# Antibody substitutions against a Thorarchaeota WGR domain

The binder, an antibody Fv, covered a surface formed by several strands, a loop and one side of a helix. Aromatic and aliphatic side chains lay there among positively charged ones. The target was a WGR domain-containing protein from a Thorarchaeota archaeon.

Target sequence: MGTNSKSTGQLIQVNPINGTQQFWNGELNGKSVTIHFGKVGTPGHRGSREFPSANAAEQFLALRVRQKLEEGYKPLPLRNNRR

Starting design: VH: EVKLVESGGGLVQPGGSLRLSCATSGFTFSDYYMAWVRQPPGKALEWLAFINNEEVFGTTDYSASVKGRFTISRDNSQSILYLQMNTLRAEDSATYYCARLDRVDDDLEYWGQGTLVTVSA VL: QVLMTQTPLSLPVSLGDQASISCRSSQSLKDLYGKSELEWYLQKPGQSPKLLIYKVSERFSGVPDRFSGSGSGTDFTLKISRVEAEDLGVYYCFQGFYLPGTFGGGTKLEIK

Every structure and binding verdict here came from computation, not measurement. Residues are numbered sequentially along each chain, without an antibody numbering scheme. Each mutant was built from, and compared with, the baseline, meaning the best design up to that point.

## Heavy-chain Phe50Leu and Glu55Arg, light-chain Tyr98Trp

Predicted binding deteriorated, and the mutant could not be placed reliably. Heavy-chain Glu55 in CDR-H2 had formed salt bridges with target Arg64 and Lys68, so arginine probably introduced repulsion. The other substitutions altered side chains lying against target His45 and Pro43.

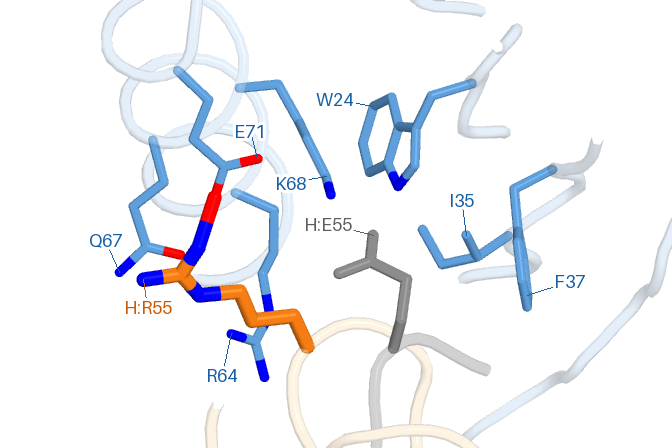
Heavy-chain Glu55Arg near target Trp24, Arg64 and Lys68, with the old side chain gray, the new one orange and the target's residues blue. Each close-up shows one of several predicted models, with close polar atoms joined by dashes; only those that persist from model to model count as bonds in the text.

## Heavy-chain Val56Asn, Asp102Ser and Asp106Gly

This mutant lost predicted affinity and had no dependable binding geometry. Heavy-chain Val56 had nestled against target Ile35, Phe37, His45 and Arg46, a partly greasy site that may suit asparagine poorly. Glycine could not reproduce the side-chain hydrogen bond from heavy-chain Asp106 to target His45, while position 102 had made no lasting contact.

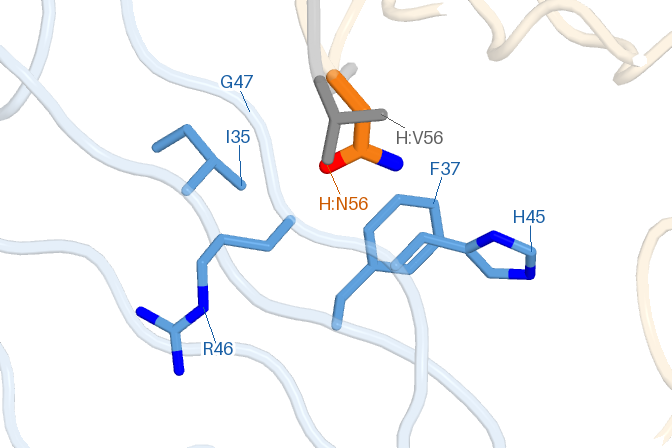
Heavy-chain Val56Asn, overlaid on the earlier pose, beside target Ile35, Phe37 and His45.

## Heavy-chain Phe50Glu, Glu55Asp and Phe57Asn

Against the target, this mutant was predicted to perform worse than the baseline, with its placement uncertain. Heavy-chain Phe50 had contacted target His45, and heavy-chain Phe57 had lain against target Ile35, Phe60 and the Gly47–Arg49 strand. Polar replacements probably sacrificed that packing, and the shorter aspartate may have struggled to reach the helix's positive charges.

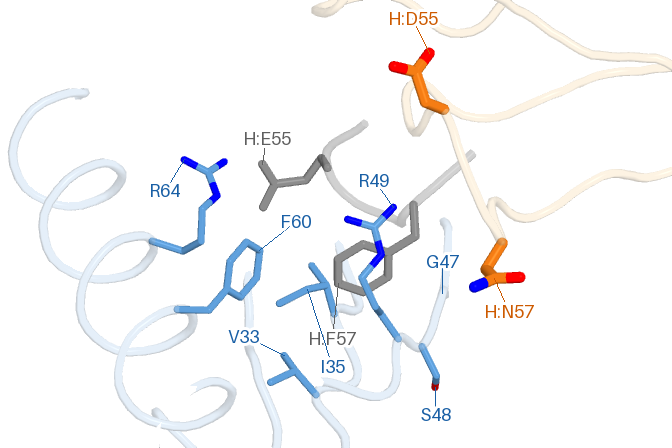
Heavy-chain Phe57Asn and Glu55Asp, overlaid on the earlier pose, near target Ile35, Phe60 and Arg64.

## Heavy-chain Phe57Tyr, Val104Met and Asp106Phe

Computed affinity fell, and no trustworthy complex emerged. Tyrosine added a hydroxyl at the site beside target Phe60, while methionine lengthened a CDR-H3 side chain that had met target Thr20 and Gln22. Phenylalanine could not keep the hydrogen bond to target His45. Any of these might have contributed.

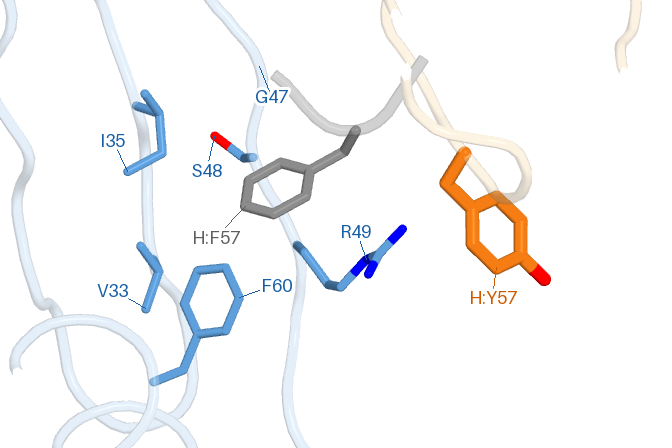
Heavy-chain Phe57Tyr, overlaid on the earlier pose, among target Val33, Ile35 and Phe60.

## Heavy-chain Thr59Val, light-chain Phe97Ala and Tyr98Lys

This binder was expected to bind more weakly, and its orientation was unresolved. Valine lacks the hydroxyl with which heavy-chain Thr59 could bond to the backbone of target Arg46. The light-chain substitutions removed the CDR-L3 rings covering target Thr42 and Pro43, plausibly leaving that loop less supported.

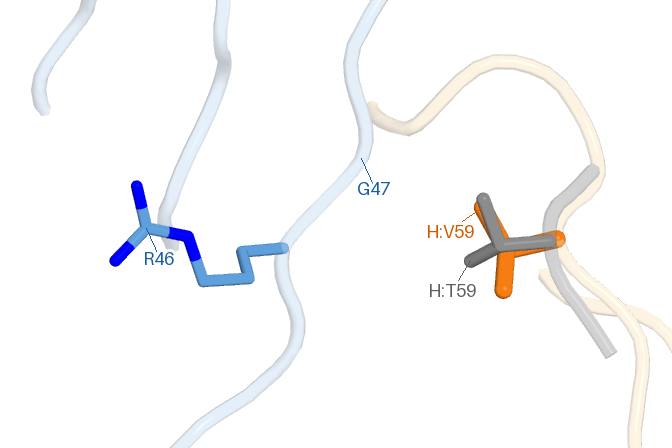
Heavy-chain Thr59Val beside target Arg46 and Gly47.

## Heavy-chain Tyr33Phe, light-chain Phe97Leu and Leu99Lys

The modelled grip tightened, and all three substitutions were carried forward. Heavy-chain Phe33 kept tyrosine's contacts with target Phe37 and His45, suggesting the hydroxyl was dispensable. Light-chain Leu97 still covered target Thr42 and Pro43, and light-chain Lys99 newly grazed target His45. Heavy-chain Val104 gained contact with target Gly38 and Lys39, although heavy-chain Asp106 lost its hydrogen bond. No single substitution could be credited.

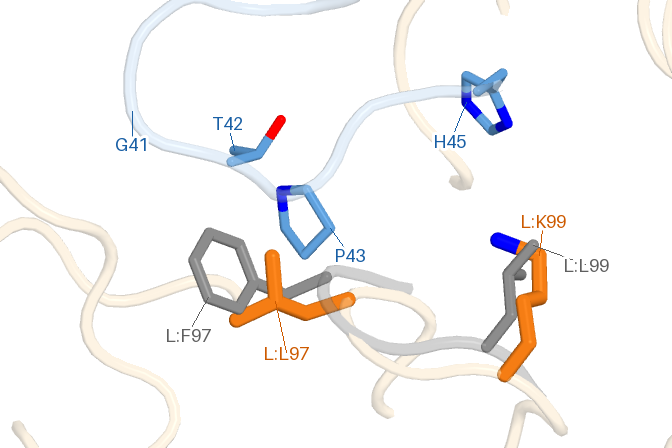
Light-chain Phe97Leu and Leu99Lys near target Thr42, Pro43 and His45.

## Heavy-chain Phe57Leu, light-chain Lys55Val

The predicted result was poorer binding. Light-chain valine removed a positive charge near target Lys39, which might have been expected to help. Heavy-chain Leu57 kept phenylalanine's neighbours but perhaps filled the site less well. Heavy-chain Val56 also left target Ile35, and heavy-chain Val104 traded target Gly38 and Lys39 for Phe37.

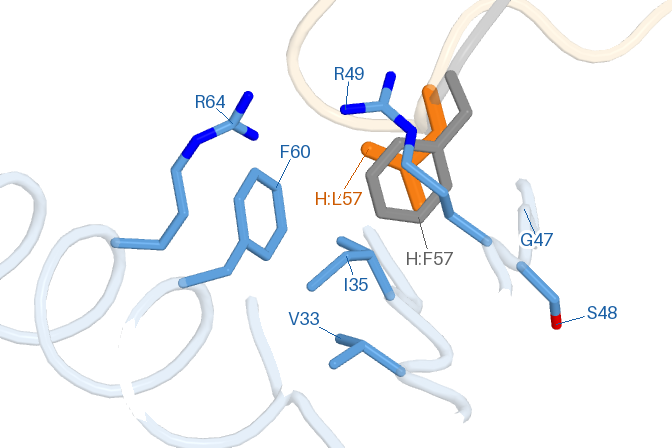
Heavy-chain Phe57Leu among target Ile35, Arg49 and Phe60.

## Heavy-chain Phe33Ser and Val56Leu, light-chain Leu97Phe

The mutant gave up predicted affinity, and its docking was uncertain. Serine removed a ring lying against target Phe37 and His45, while leucine added bulk against the same residues. The light-chain substitution merely restored the starting residue, making the heavy-chain pair the likelier cause.

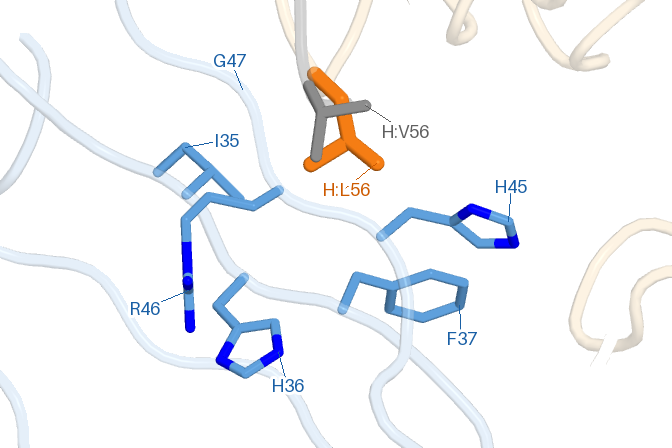
Heavy-chain Val56Leu near target Ile35, Phe37 and His45.

## Light-chain Leu32Ser and Tyr33Leu

This mutant outperformed the baseline in the predictions, and both CDR-L1 substitutions were kept. Light-chain Ser32 retained the backbone-to-backbone hydrogen bond with target Gly41 and added a side-chain bond to that residue's backbone. Glycine leaves its backbone accessible, which plausibly suits a small hydroxyl-bearing partner. Light-chain Leu33 preserved tyrosine's packing against target Val40 and Gly41.

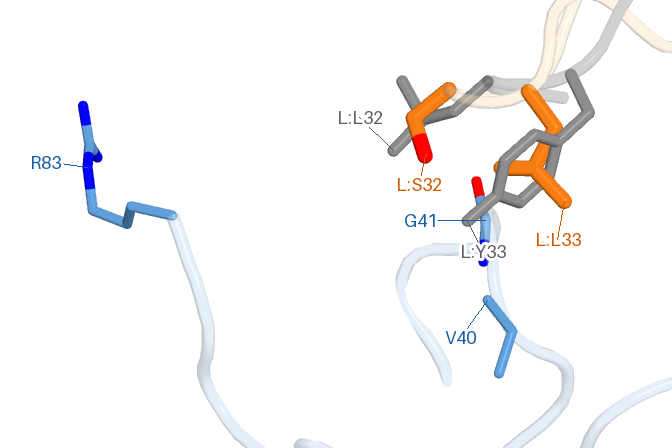
Light-chain Leu32Ser and Tyr33Leu beside target Val40 and Gly41.

## Heavy-chain Phe33Met, Phe57Ser and Val104Gln

Predicted affinity dropped relative to the baseline. Heavy-chain Met33 still met target Phe37 and His45, and heavy-chain Gln104 gained a hydrogen bond to target Tyr73. Heavy-chain Ser57, however, exchanged broad packing for a bond to the backbone of target Ser48, and heavy-chain Thr59 lost its bond. The new polar contacts apparently did not compensate.

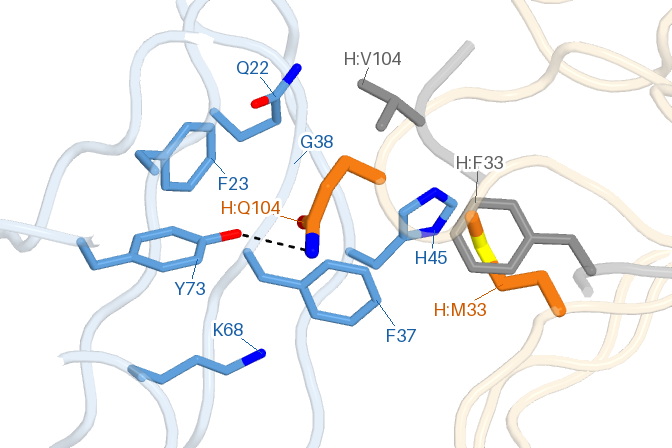
Heavy-chain Val104Gln and Phe33Met near target Gln22, Phe37, His45 and Tyr73.

## Heavy-chain Glu55Pro and Val104Ile

This binder was computed to bind far more weakly. Heavy-chain Ile104 kept valine's contacts with target Gln22 and Lys39. Proline only brushed target Arg64, forfeiting glutamate's salt bridges and its packing against target Phe37. That loss was the likelier cause, even though heavy-chain Glu54 picked up a bridge to target Arg64.

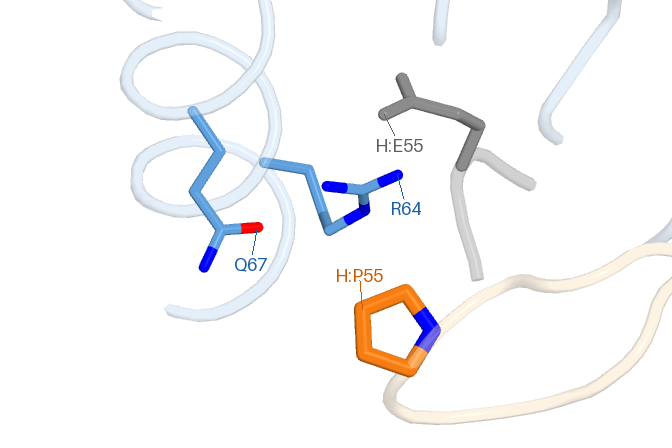
Heavy-chain Glu55Pro near target Arg64 and Gln67, with the old binder overlaid on the new pose.

## Heavy-chain Asn52Glu and Glu55Met, light-chain Ser32Phe

The predicted grip loosened greatly, leaving no credible arrangement of the complex. Methionine removed the charge facing target Arg64 and Lys68. Glutamate replaced an asparagine bonded to target His45, and phenylalanine removed the hydroxyl beside target Gly41, so several polar contacts were disturbed together.

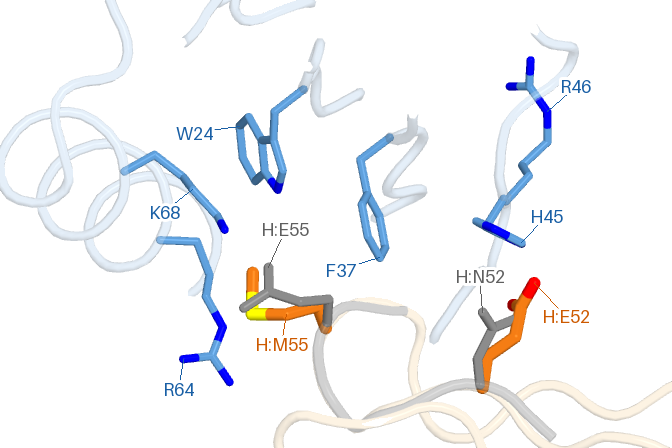
Heavy-chain Glu55Met and Asn52Glu near target His45, Arg64 and Lys68.

## Heavy-chain Arg103Trp, light-chain Leu97Ile

Predicted binding held steady, and the baseline stayed unchanged. Where arginine had only skimmed target Phe37, tryptophan lay against target Gln22, Phe37 and Gly38. However, heavy-chain Val104 lost target Gln22, and light-chain Ile97 kept target Pro43 but lost Thr42. Gains and losses may have cancelled.

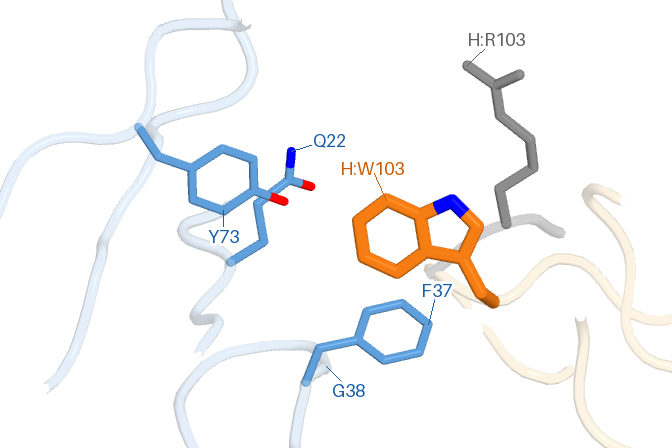
Heavy-chain Arg103Trp beside target Gln22, Phe37 and Gly38.

## Heavy-chain Phe57Leu, light-chain Ser32Asn and Tyr98Val

This mutant lost affinity in the modelling. Heavy-chain Leu57 again kept its neighbours while heavy-chain Val56 left target Ile35. Light-chain Asn32 retained only the backbone-to-backbone bond to target Gly41, and light-chain Val98 no longer reached target Pro43. New heavy-chain polar contacts with target Arg49 and Arg64 evidently did not offset this.

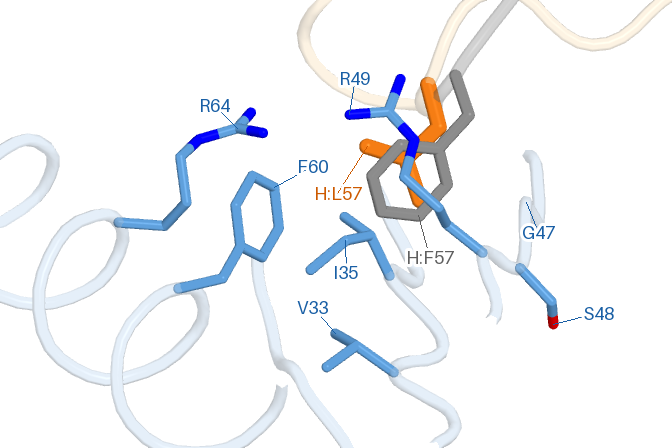
Heavy-chain Phe57Leu with target Val33, Ile35 and Phe60.

## Heavy-chain Asn52Asp and Asp106Phe, light-chain Leu97Phe

The mutant was predicted to perform on par with the baseline and was not adopted. Heavy-chain Asp52 lost asparagine's contact with target His45, while heavy-chain Phe106 swapped a marginal touch there for packing against target Phe37. Light-chain Phe97 covered the same residues as leucine. With other contacts also shifting, the asparagine's hydrogen bond appeared replaceable.

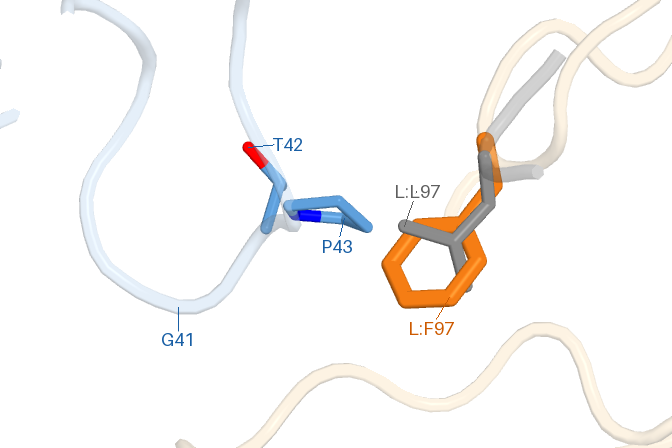
Light-chain Leu97Phe beside target Thr42 and Pro43.

## Heavy-chain Phe50Trp, Phe57Ile and Asp106Val

Computed affinity fell sharply, and the binder shifted position. Heavy-chain Trp50 added contact with target Phe37 and heavy-chain Ile57 with target Val33, while heavy-chain Val106 made none consistently. Heavy-chain Phe33 lost its packing against target His45, and heavy-chain Asn52 its hydrogen bond there. The bulky tryptophan or branched isoleucine may have disturbed the fit.

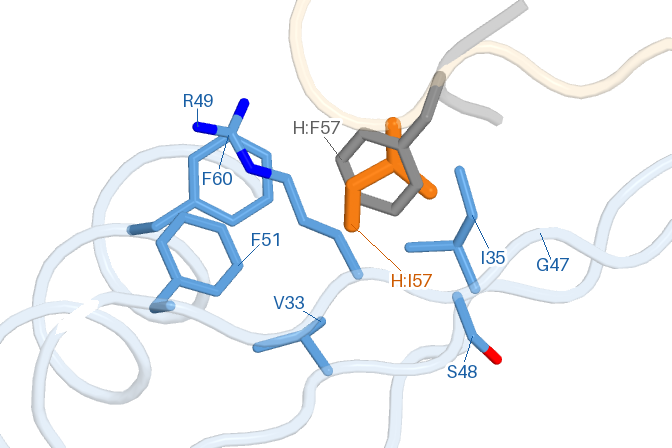
Heavy-chain Phe57Ile among target Val33, Ile35 and Phe60.

## Heavy-chain Phe33Leu, Asn53Glu and Phe57Leu

Weaker binding was predicted, although both leucines kept their predecessors' contacts. Heavy-chain Glu53 formed a new salt bridge with target Lys68, but heavy-chain Glu55 lost its own, so the bridge had merely moved. Heavy-chain Asp31 also approached the similarly charged target Glu71, and heavy-chain Asn52 lost its bond to target His45.

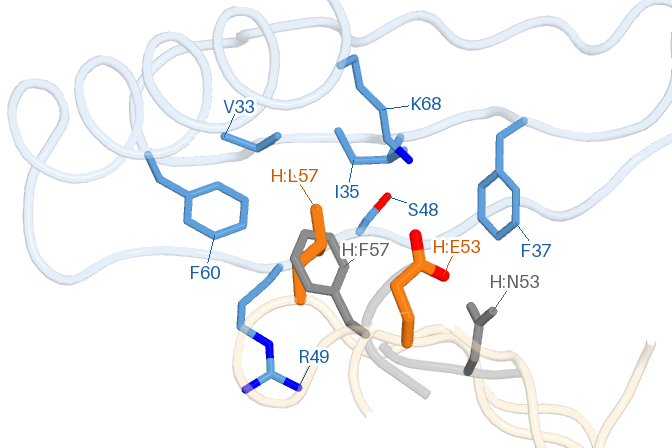
Heavy-chain Phe57Leu and Asn53Glu near target Ile35, Phe60 and Lys68.

## Heavy-chain Ser30Glu, Asn52Gly and Val104Ile

The predicted grip tightened greatly, and all three substitutions were retained. Neither heavy-chain Glu30 nor Gly52 contacted the target consistently, and heavy-chain Ile104 met target Thr20 and Gln22, leaving Lys39. Elsewhere in the heavy chain, Glu54 bridged to target Arg49, Phe57 reached target Val33 and Thr59 settled against target Arg46, while Val56 lost some packing. Glycine may have let CDR-H2 reseat, but the contacts did not clearly explain so large a gain.

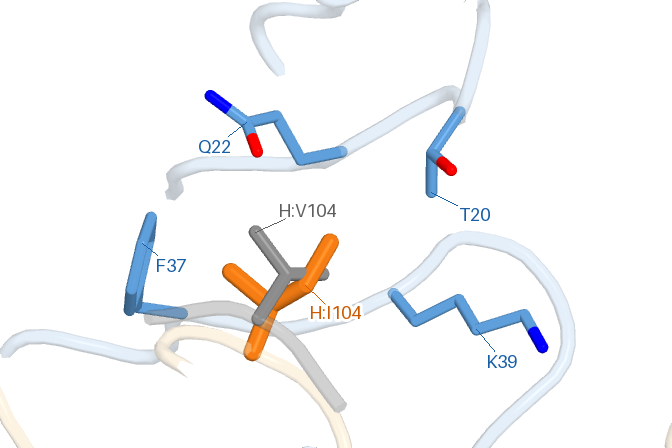
Heavy-chain Val104Ile near target Thr20, Gln22 and Lys39.

## The resulting design

That last mutant was the best overall, with a confidently modelled interface and far stronger predicted binding than the start. It carried heavy-chain Ser30Glu, Tyr33Phe, Asn52Gly and Val104Ile, plus light-chain Leu32Ser, Tyr33Leu, Phe97Leu and Leu99Lys.

Final design: VH: EVKLVESGGGLVQPGGSLRLSCATSGFTFEDYFMAWVRQPPGKALEWLAFIGNEEVFGTTDYSASVKGRFTISRDNSQSILYLQMNTLRAEDSATYYCARLDRIDDDLEYWGQGTLVTVSA VL: QVLMTQTPLSLPVSLGDQASISCRSSQSLKDSLGKSELEWYLQKPGQSPKLLIYKVSERFSGVPDRFSGSGSGTDFTLKISRVEAEDLGVYYCFQGLYKPGTFGGGTKLEIK

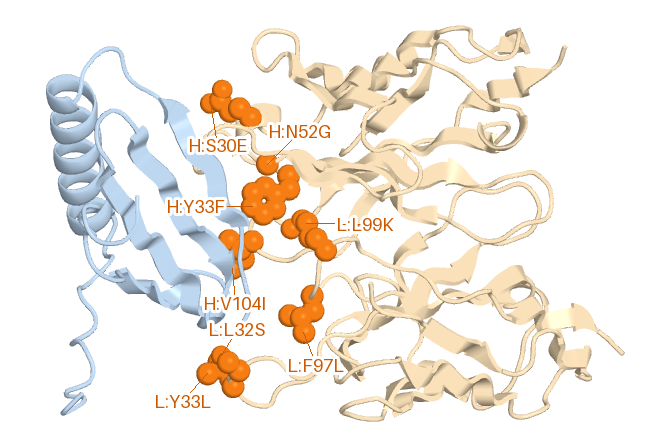
The whole final complex, with the target pale blue, the binder pale orange and side chains differing from the start as orange spheres.

## What this target wants from a binder

Because substitutions always came in groups, these preferences are inferences. The predictions favored phenylalanine at heavy-chain 57, against target Val33, Ile35 and Phe60, and glutamate at heavy-chain 55, reaching target Arg64 and Lys68. Every mutant that replaced either fared worse, even with close relatives such as tyrosine or aspartate.

Around target Phe37 and His45, they favored heavy-chain Phe33, Phe50 and Val56, with glycine at 52. The best design also used heavy-chain Thr59 to bond the target backbone and Ile104 to cover target Thr20 and Gln22. Its acidic heavy-chain Glu54 met target Arg49, while heavy-chain Asp105 and light-chain Glu37 met target Lys39.

Along the target's Val40–Pro43 loop, the predictions favored a small hydrogen-bond donor at light-chain 32, leucine at 33, a sizeable hydrophobic residue at 97 and tyrosine at 98. They disfavored removing the negative charge facing the helix, putting polar residues into the main hydrophobic contacts, and buying a new contact at the expense of established ones.